Client: The target is ureidoglycolate hydrolase from Hyphomicrobiales.

Target sequence: MQTLSPKRLTPSVFSPFGEVLSFDPERSRLVNDGRALRFDTDTRFDHASRDGEPVLAVYRACGGPLPMRLVTFERHPLSSQTFVALSAERFLIVVAPEDRAGLPDLERAEAFVGHRGEGVNYARNLWHAPIAAIGADGDFLMFMWESGSPEDCIFHHLHEPLVVGSIQPSAE

Starting minibinder: MTDEETAELLALLLAAAAVNALPEDEGVIETRARIYDPDGNETADKVSPVRYRKSPGRITLELER

The predicted pose of the binder on its target:
Amino acid sequence: MQTLSPKRLTPSVFSPFGEVLSFDPERSRLVNDGRALRFDTDTRFDHASRDGEPVLAVYRACGGPLPMRLVTFERHPLSSQTFVALSAERFLIVVAPEDRAGLPDLERAEAFVGHRGEGVNYARNLWHAPIAAIGADGDFLMFMWESGSPEDCIFHHLHEPLVVGSIQPSAE
Amino acid sequence: MTDEETAELLALLLAAAAVNALPEDEGVIETRARIYDPDGNETADKVSPVRYRKSPGRITLELER
């Protein structure tokens, strides 16, 4: 059994897995004669299916305390997947690279805590656990392309749970 | 839907993320959405303005022409 210590979700620590949607007003600029505020992001929305349709949906995630026990990973070979927290004050992201067999490499799994108004764009084909709210239930916007085929979502059920431990105050 | 039309839809998602970082209850945000195909080619790169309004329990987002 493996226990992860979650980190604060930041672009640098998340960069192997995708991009963080975190809009810092200090990095914005006024445009259109002062009528609009411009944010430039490096998010790379990606799809691999010519037949895929864009889907923008609300995902209502159950909340719960840390520690959490995770038993499922999933990946989307045909699309990147975006989540933006709408009402979840804190949320848990858990991701893993592939091992040699193409399964989630739990020894290199990482956990992150994000906050309301933040989000992630998972790189195409990234193994990730279902997004979870920390504490109360929470809503997320979700975006991805869906082809309608079984290839849209590949699951892996863990033999033993992966445990994500409590947040340290500095990671809040 | 074309990738260009999808980039406009993504502007709404990106604006939803940005609005929580802003103190104002209304305004216009411009965001940039870039979409890539299976070969890694950029198929859309669009800046889209979104008007927002915040009230208790509600965020309204509207694409501007």

Consultant: Every structure and binding outcome discussed here is a computed prediction rather than a measurement.

Client: The first trial swaps L14S+Y36F into the binder. What happens?

Consultant: The design is far less likely to bind, by the model. On the binder's helix, S14 still meets target F23, but offers much less hydrophobic surface than leucine. On its first strand, F36 keeps the backbone hydrogen bonds to target F45 and H47 but loses tyrosine's hydrogen bond to R44. Either swap could be responsible.

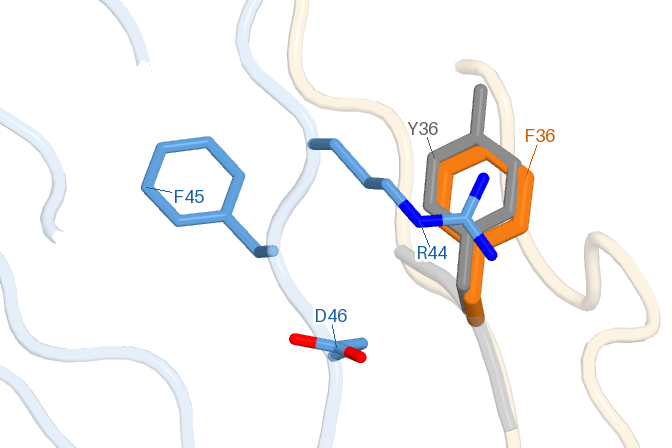
Y36F beside target R44, F45 and D46, with the old side chain gray, the new one orange and target residues blue. Each close-up shows one of several predicted models, with close polar atoms joined by dashes; only those that persist from model to model count as bonds in the text.

Client: What about T31W?

Consultant: It is expected to hurt badly. T31, on the first strand, only grazes target F39, whereas tryptophan reaches L21, F23, F39 and T41. The added contact doesn't explain the result, though the large ring may crowd a patch that the binder's helix also uses.

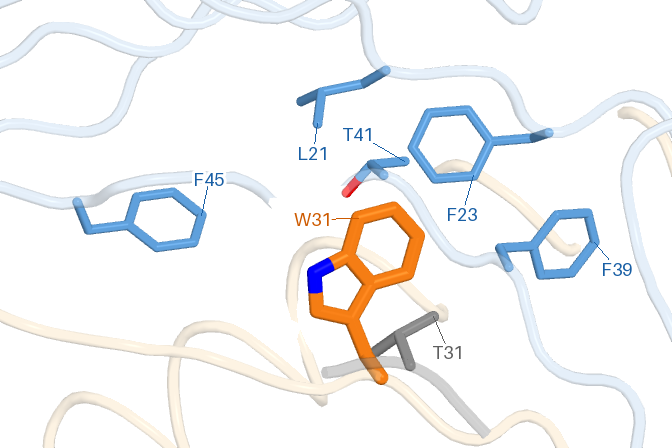
T31W with target L21, F23, F39, T41 and F45.

Client: And L14A+A21S, both on the helix?

Consultant: By the model, binding becomes much less likely. Binder L14 and A21 originally rest against target F23 and P25 respectively, and after the swaps the binder cannot be placed reliably. Lost hydrophobic contact is a plausible cause, but neither swap is isolated.

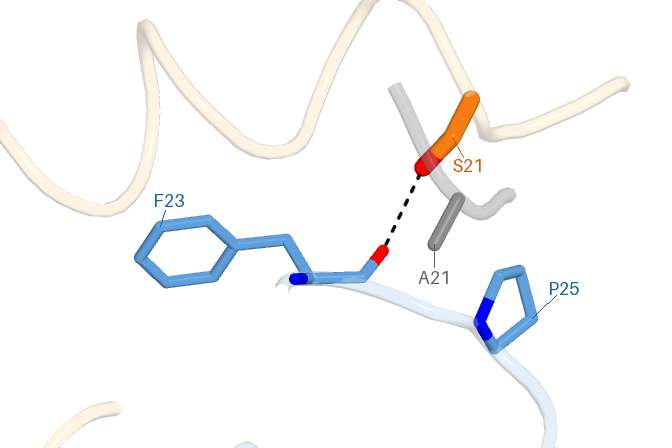
A21S with target F23 and P25.

Client: How does E30R fare?

Consultant: This swap is expected to hurt severely. E30 pairs the first strand's backbone with target L37 and F39, and its side chain forms a salt bridge with target R38. With arginine, no dependable arrangement of the complex emerges. A positive charge facing R38 is probably repelled.

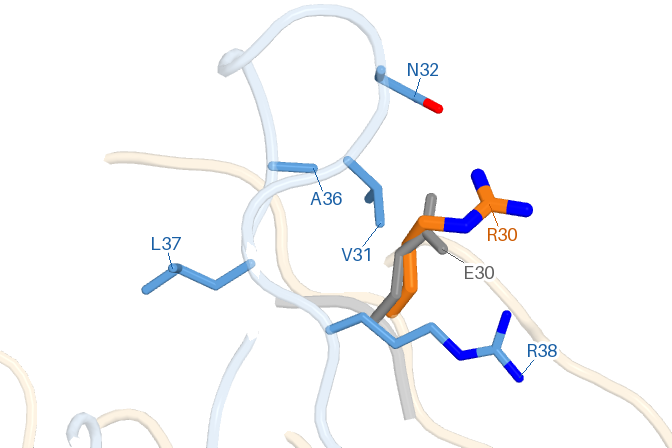
E30R with target V31, N32, A36, L37 and R38.

Client: What does I35F do, further along that strand?

Consultant: It leaves the design far less likely to bind, by the model. Isoleucine touches target W145, and phenylalanine adds F45. However, binder M1, D3 and T6 lose their respective contacts with target P54, H47 and W145, suggesting that the ring displaces the start of the helix.

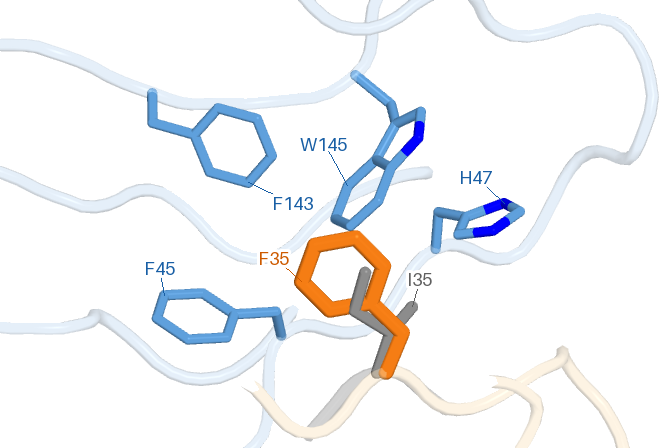
I35F with target F45, H47, F143 and W145.

Client: What about L14E?

Consultant: It is expected to make little difference, so the starting sequence remains the working design. Leucine's contact with target F23 gives way to a hydrogen bond with T41 and contact with F45. These may compensate, so the position need not be strictly hydrophobic.

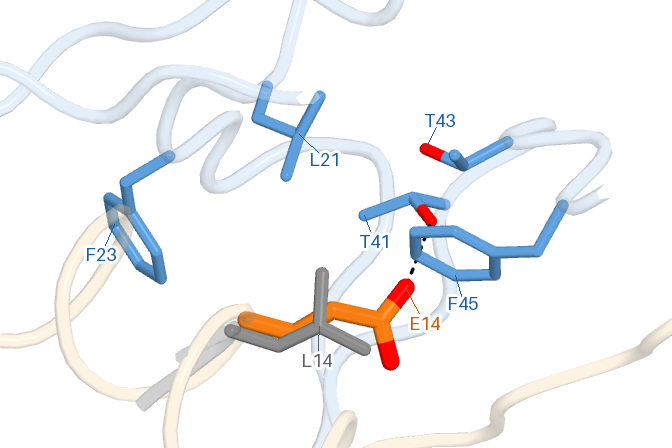
L14E with target L21, F23, T41, T43 and F45.

Client: And T6W+A16F on the helix?

Consultant: Together they are expected to hurt a great deal. W6 retains threonine's contacts with target P54 and F143 but loses W145. A16 hardly reaches the target, while F16 lies against its V84 and L86. Binder D39 gains a salt bridge to target R50, yet binder M1 and D3 let go of target P54 and H47. Either bulky ring might be shifting the helix.

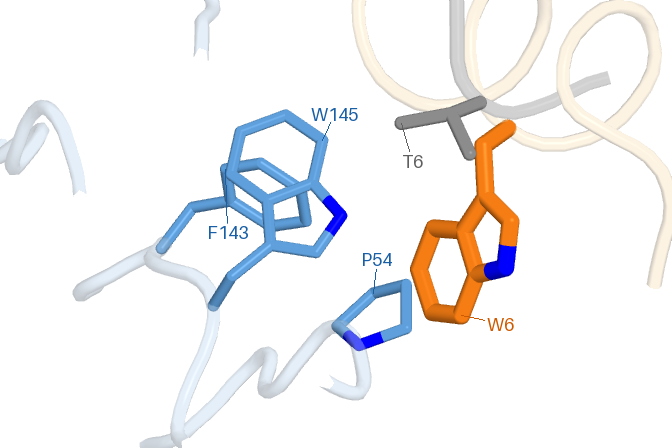
T6W with target P54, F143 and W145.

Client: What comes of Y36E?

Consultant: The design is more likely to bind, by the model, and becomes the working design. Tyrosine's hydrogen bond to target R44 turns into a salt bridge, while the backbone bonds to target F45 and H47 persist. Binder R32 also gains a backbone hydrogen bond to target T41. Charge pairing probably explains the benefit, even though the binder's positive R34 now sits close to target R44.

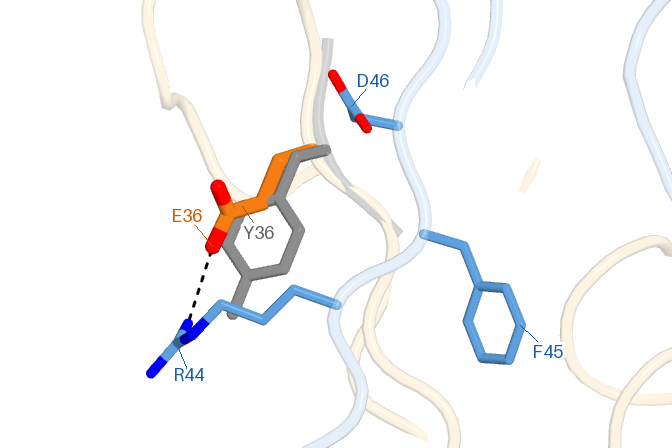
Y36E with target R44, F45 and D46.

Client: How about P49R, on the second strand?

Consultant: That is expected to hurt. Proline has no consistent target contact, and arginine reaches target N32. Meanwhile, binder N20 loses target R116 and G117, and binder E30 loses target A36. Proline restricts the backbone, so it may help hold the binder's shape.

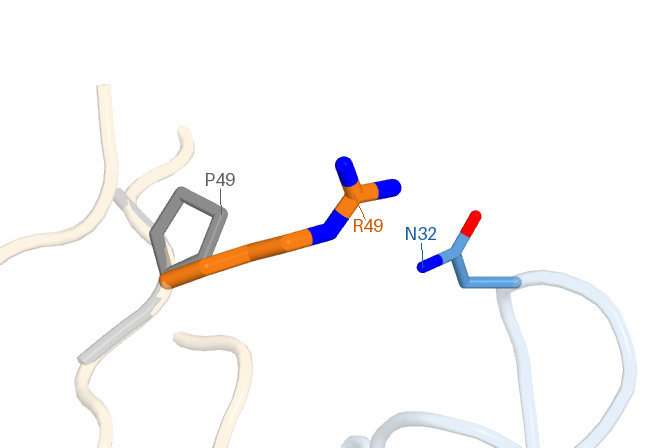
P49R with target N32.

Client: What does T6V+A17L do?

Consultant: The design is about as likely to bind as before, by the model, so neither swap is kept. Valine, similar in shape to threonine, preserves the contacts with target P54, F143 and W145. A17 touches target F23 and V84, while L17 touches L21, F39 and V84. Binder N20 loses target R116 and G117, which may offset any gain.

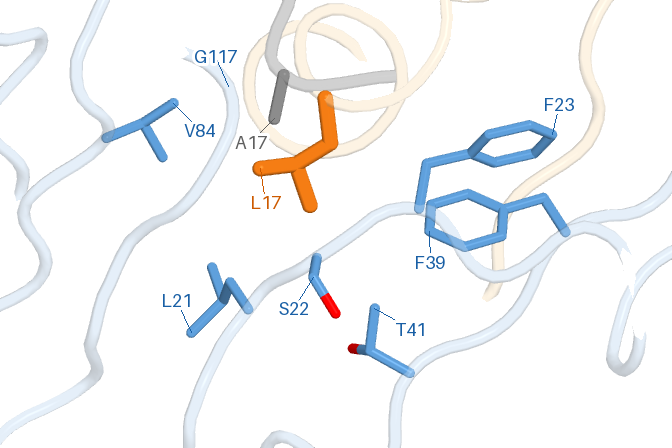
A17L with target L21, S22, F23, F39, T41, V84 and G117.

Client: And L13V+A17L?

Consultant: This pair is expected to help, and both swaps join Y36E in the working design. Shortening L13 to valine gives up target T82 and V84 but keeps L141. One helical turn away, L17 trades alanine's contact with target F23 for L21, S22 and F39, still touching V84. The smaller residue may let its larger neighbor settle in, though neither swap is tried alone.

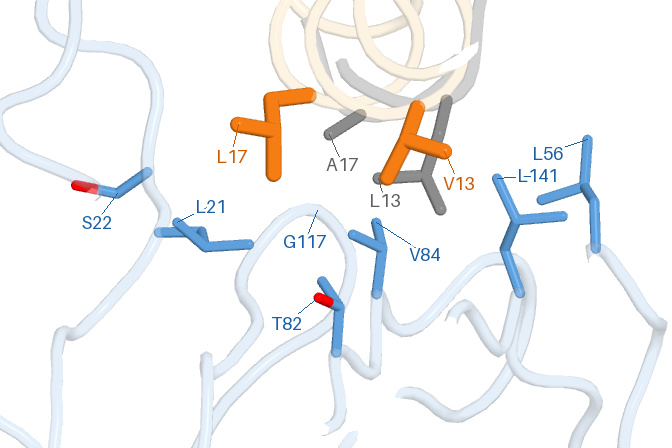
L13V+A17L with target L21, S22, L56, T82, V84, G117 and L141.

Client: What happens with R34Y, on the first strand?

Consultant: No real change is expected, and R34 stays. Tyrosine removes the positive charge beside target R44, but also gives up arginine's hydrogen bond to the backbone of target T41. Contact with R44 and backbone pairing with target F45 survive. The gain and loss may cancel.

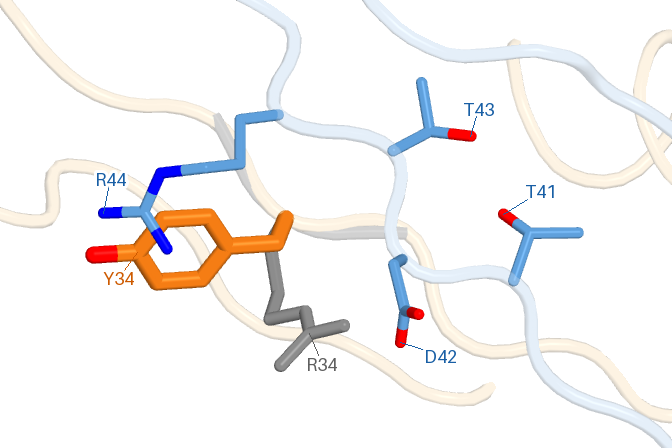
R34Y with target T41, D42, T43 and R44.

Client: What does E30R do in this working design?

Consultant: Again the design is far less likely to bind, by the model. Here E30 touches target A36 and R38 without a salt bridge, and pairs with the backbone of L37 and F39. Arginine leaves the binder without a reliable placement, so the trouble seems to go beyond losing a bridge, consistent with repulsion from target R38.

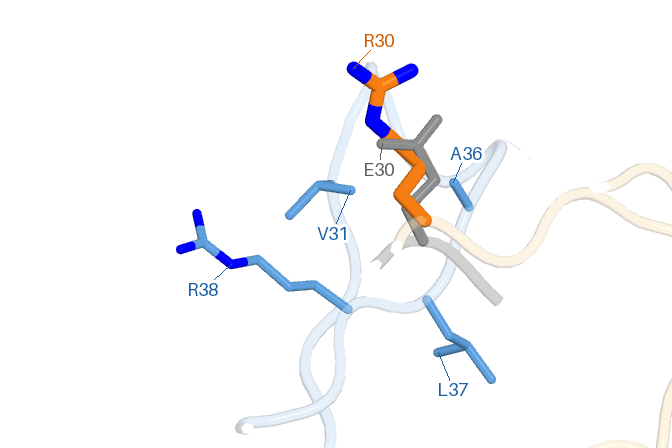
E30R with target V31, A36, L37 and R38.

Client: And N20L, near the end of the helix?

Consultant: It is expected to help, and enters the working design. Asparagine only skims target L86 and R116, whereas leucine nestles against L86 and G117. A nonpolar side chain plausibly suits the target's leucine better than an amide does. Nearby, binder I29 moves from target F39 to L37, and binder A18 also loses F39.

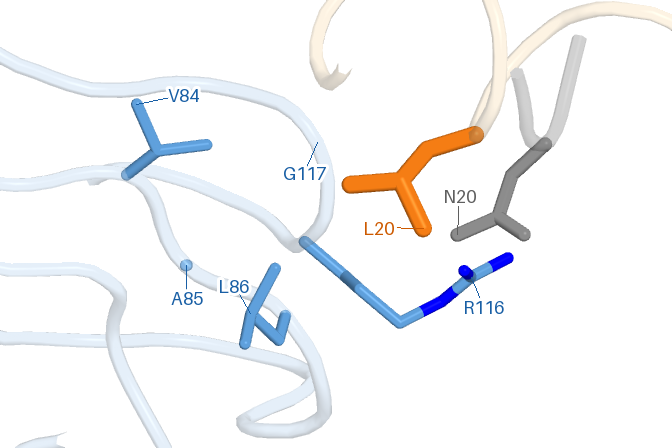
N20L with target V84, A85, L86, R116 and G117.

Client: How does L12R+R34Y turn out?

Consultant: Binding is much less likely, by the model. On the helix, L12 lightly brushes target L56, while R12 finds no stable partner. Y34 again drops the hydrogen bond to target T41. Binder L9 loses target L56, and binder L17 slips from target L21 and S22 toward F23. Since R34Y alone is neutral in an earlier working design, suspicion falls on L12R.

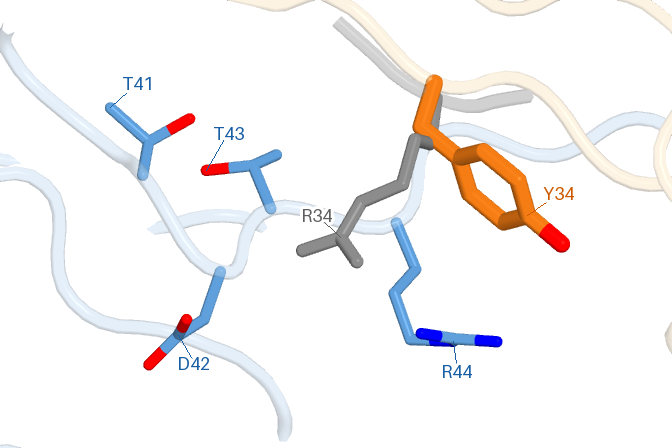
R34Y with target T41, D42, T43 and R44.

Client: What about L10I+V47E?

Consultant: The pair is expected to hurt. On the helix, I10 keeps leucine's contacts with target F45 and F143. On the second strand, V47 already touches target R38, and E47 adds a salt bridge to it, as does binder E30. But binder L9 loses target L56, L17 loses target S22, and T31 loses its hydrogen bond to the backbone of target F39. The blame can't be assigned to one swap.

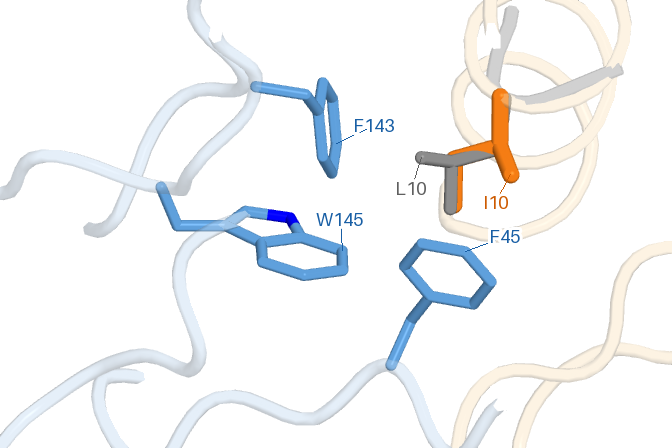
L10I with target F45, F143 and W145.

Client: And L12R alone?

Consultant: It is expected to hurt greatly, even without R34Y. The faint contact with target L56 disappears, and binder L9 and L17 shift just as they do with the paired swaps. Leucine may support the helix's position or the binder's own fold, which would explain why it matters despite scarcely meeting the target.

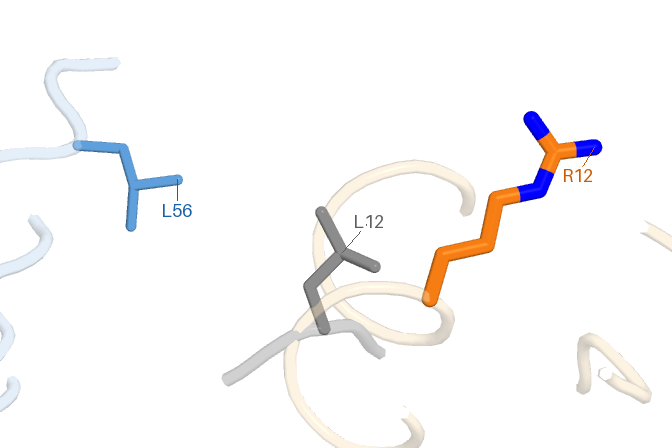
L12R with target L56.

Client: What does L14Y do?

Consultant: By the model, it makes the design far less likely to bind. L14 now touches target F45, and tyrosine adds L21, F23 and T41. Yet binder T6, L9 and L17 lose target P54, L56 and L21 respectively. The ring may wedge the helix out of position, where the slimmer leucine or glutamate fits.

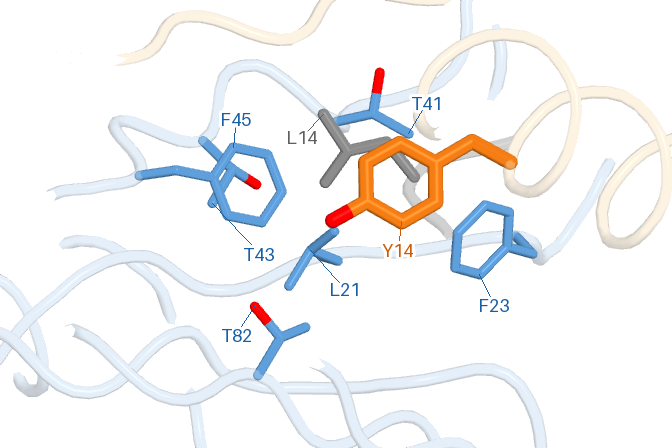
L14Y with target L21, F23, T41, T43, F45 and T82.

Client: Which design is best overall?

Consultant: The one carrying L13V+A17L+N20L+Y36E. It is far more likely to bind than the start, by the model, and its interface is predicted with confidence.

Final sequence: MTDEETAELLALVLAALAVLALPEDEGVIETRARIEDPDGNETADKVSPVRYRKSPGRITLELER

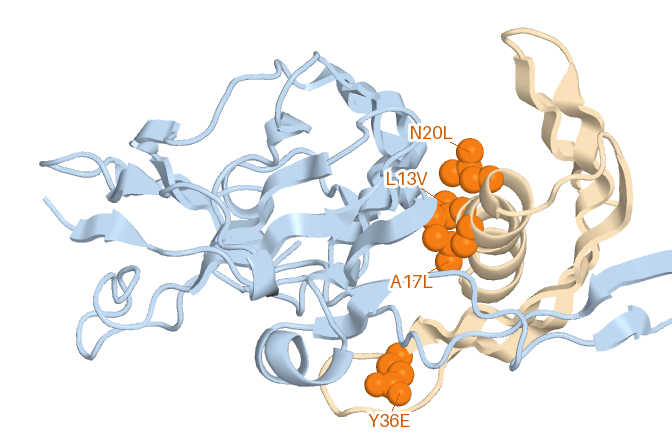
The whole final complex, with the target pale blue, the binder pale orange and side chains that differ from the start as orange spheres.

Client: So what does this target want from a binder?

Consultant: The predictions favor a largely hydrophobic helix beside a strand that pairs with the target's backbone. On that strand, binder positions 28, 30, 34 and 36 bond to target L37, F39, F45 and H47. Glutamate suits positions 30 and 36, facing target R38 and R44, while 34 accepts arginine or tyrosine.

On the helix, they favor a compact threonine or valine at 6, against target P54, F143 and W145, and leucines at 9 and 10, against target L56, F45 and F143. Leucine at 17, combined with valine at 13, covers target L21, F39 and V84, and leucine at 20 reaches target L86. Position 14 takes a medium-sized side chain, leucine or glutamate.

They disfavor arginine at binder positions 12, 30 and 49, and the aromatic swaps at 14, 31 and 35. Small residues at 14 and large rings at 6 and 16 are suspect too, though they appear only in paired swaps. Above all, the predictions favor keeping the whole helix seated over gaining extra contact at one side chain.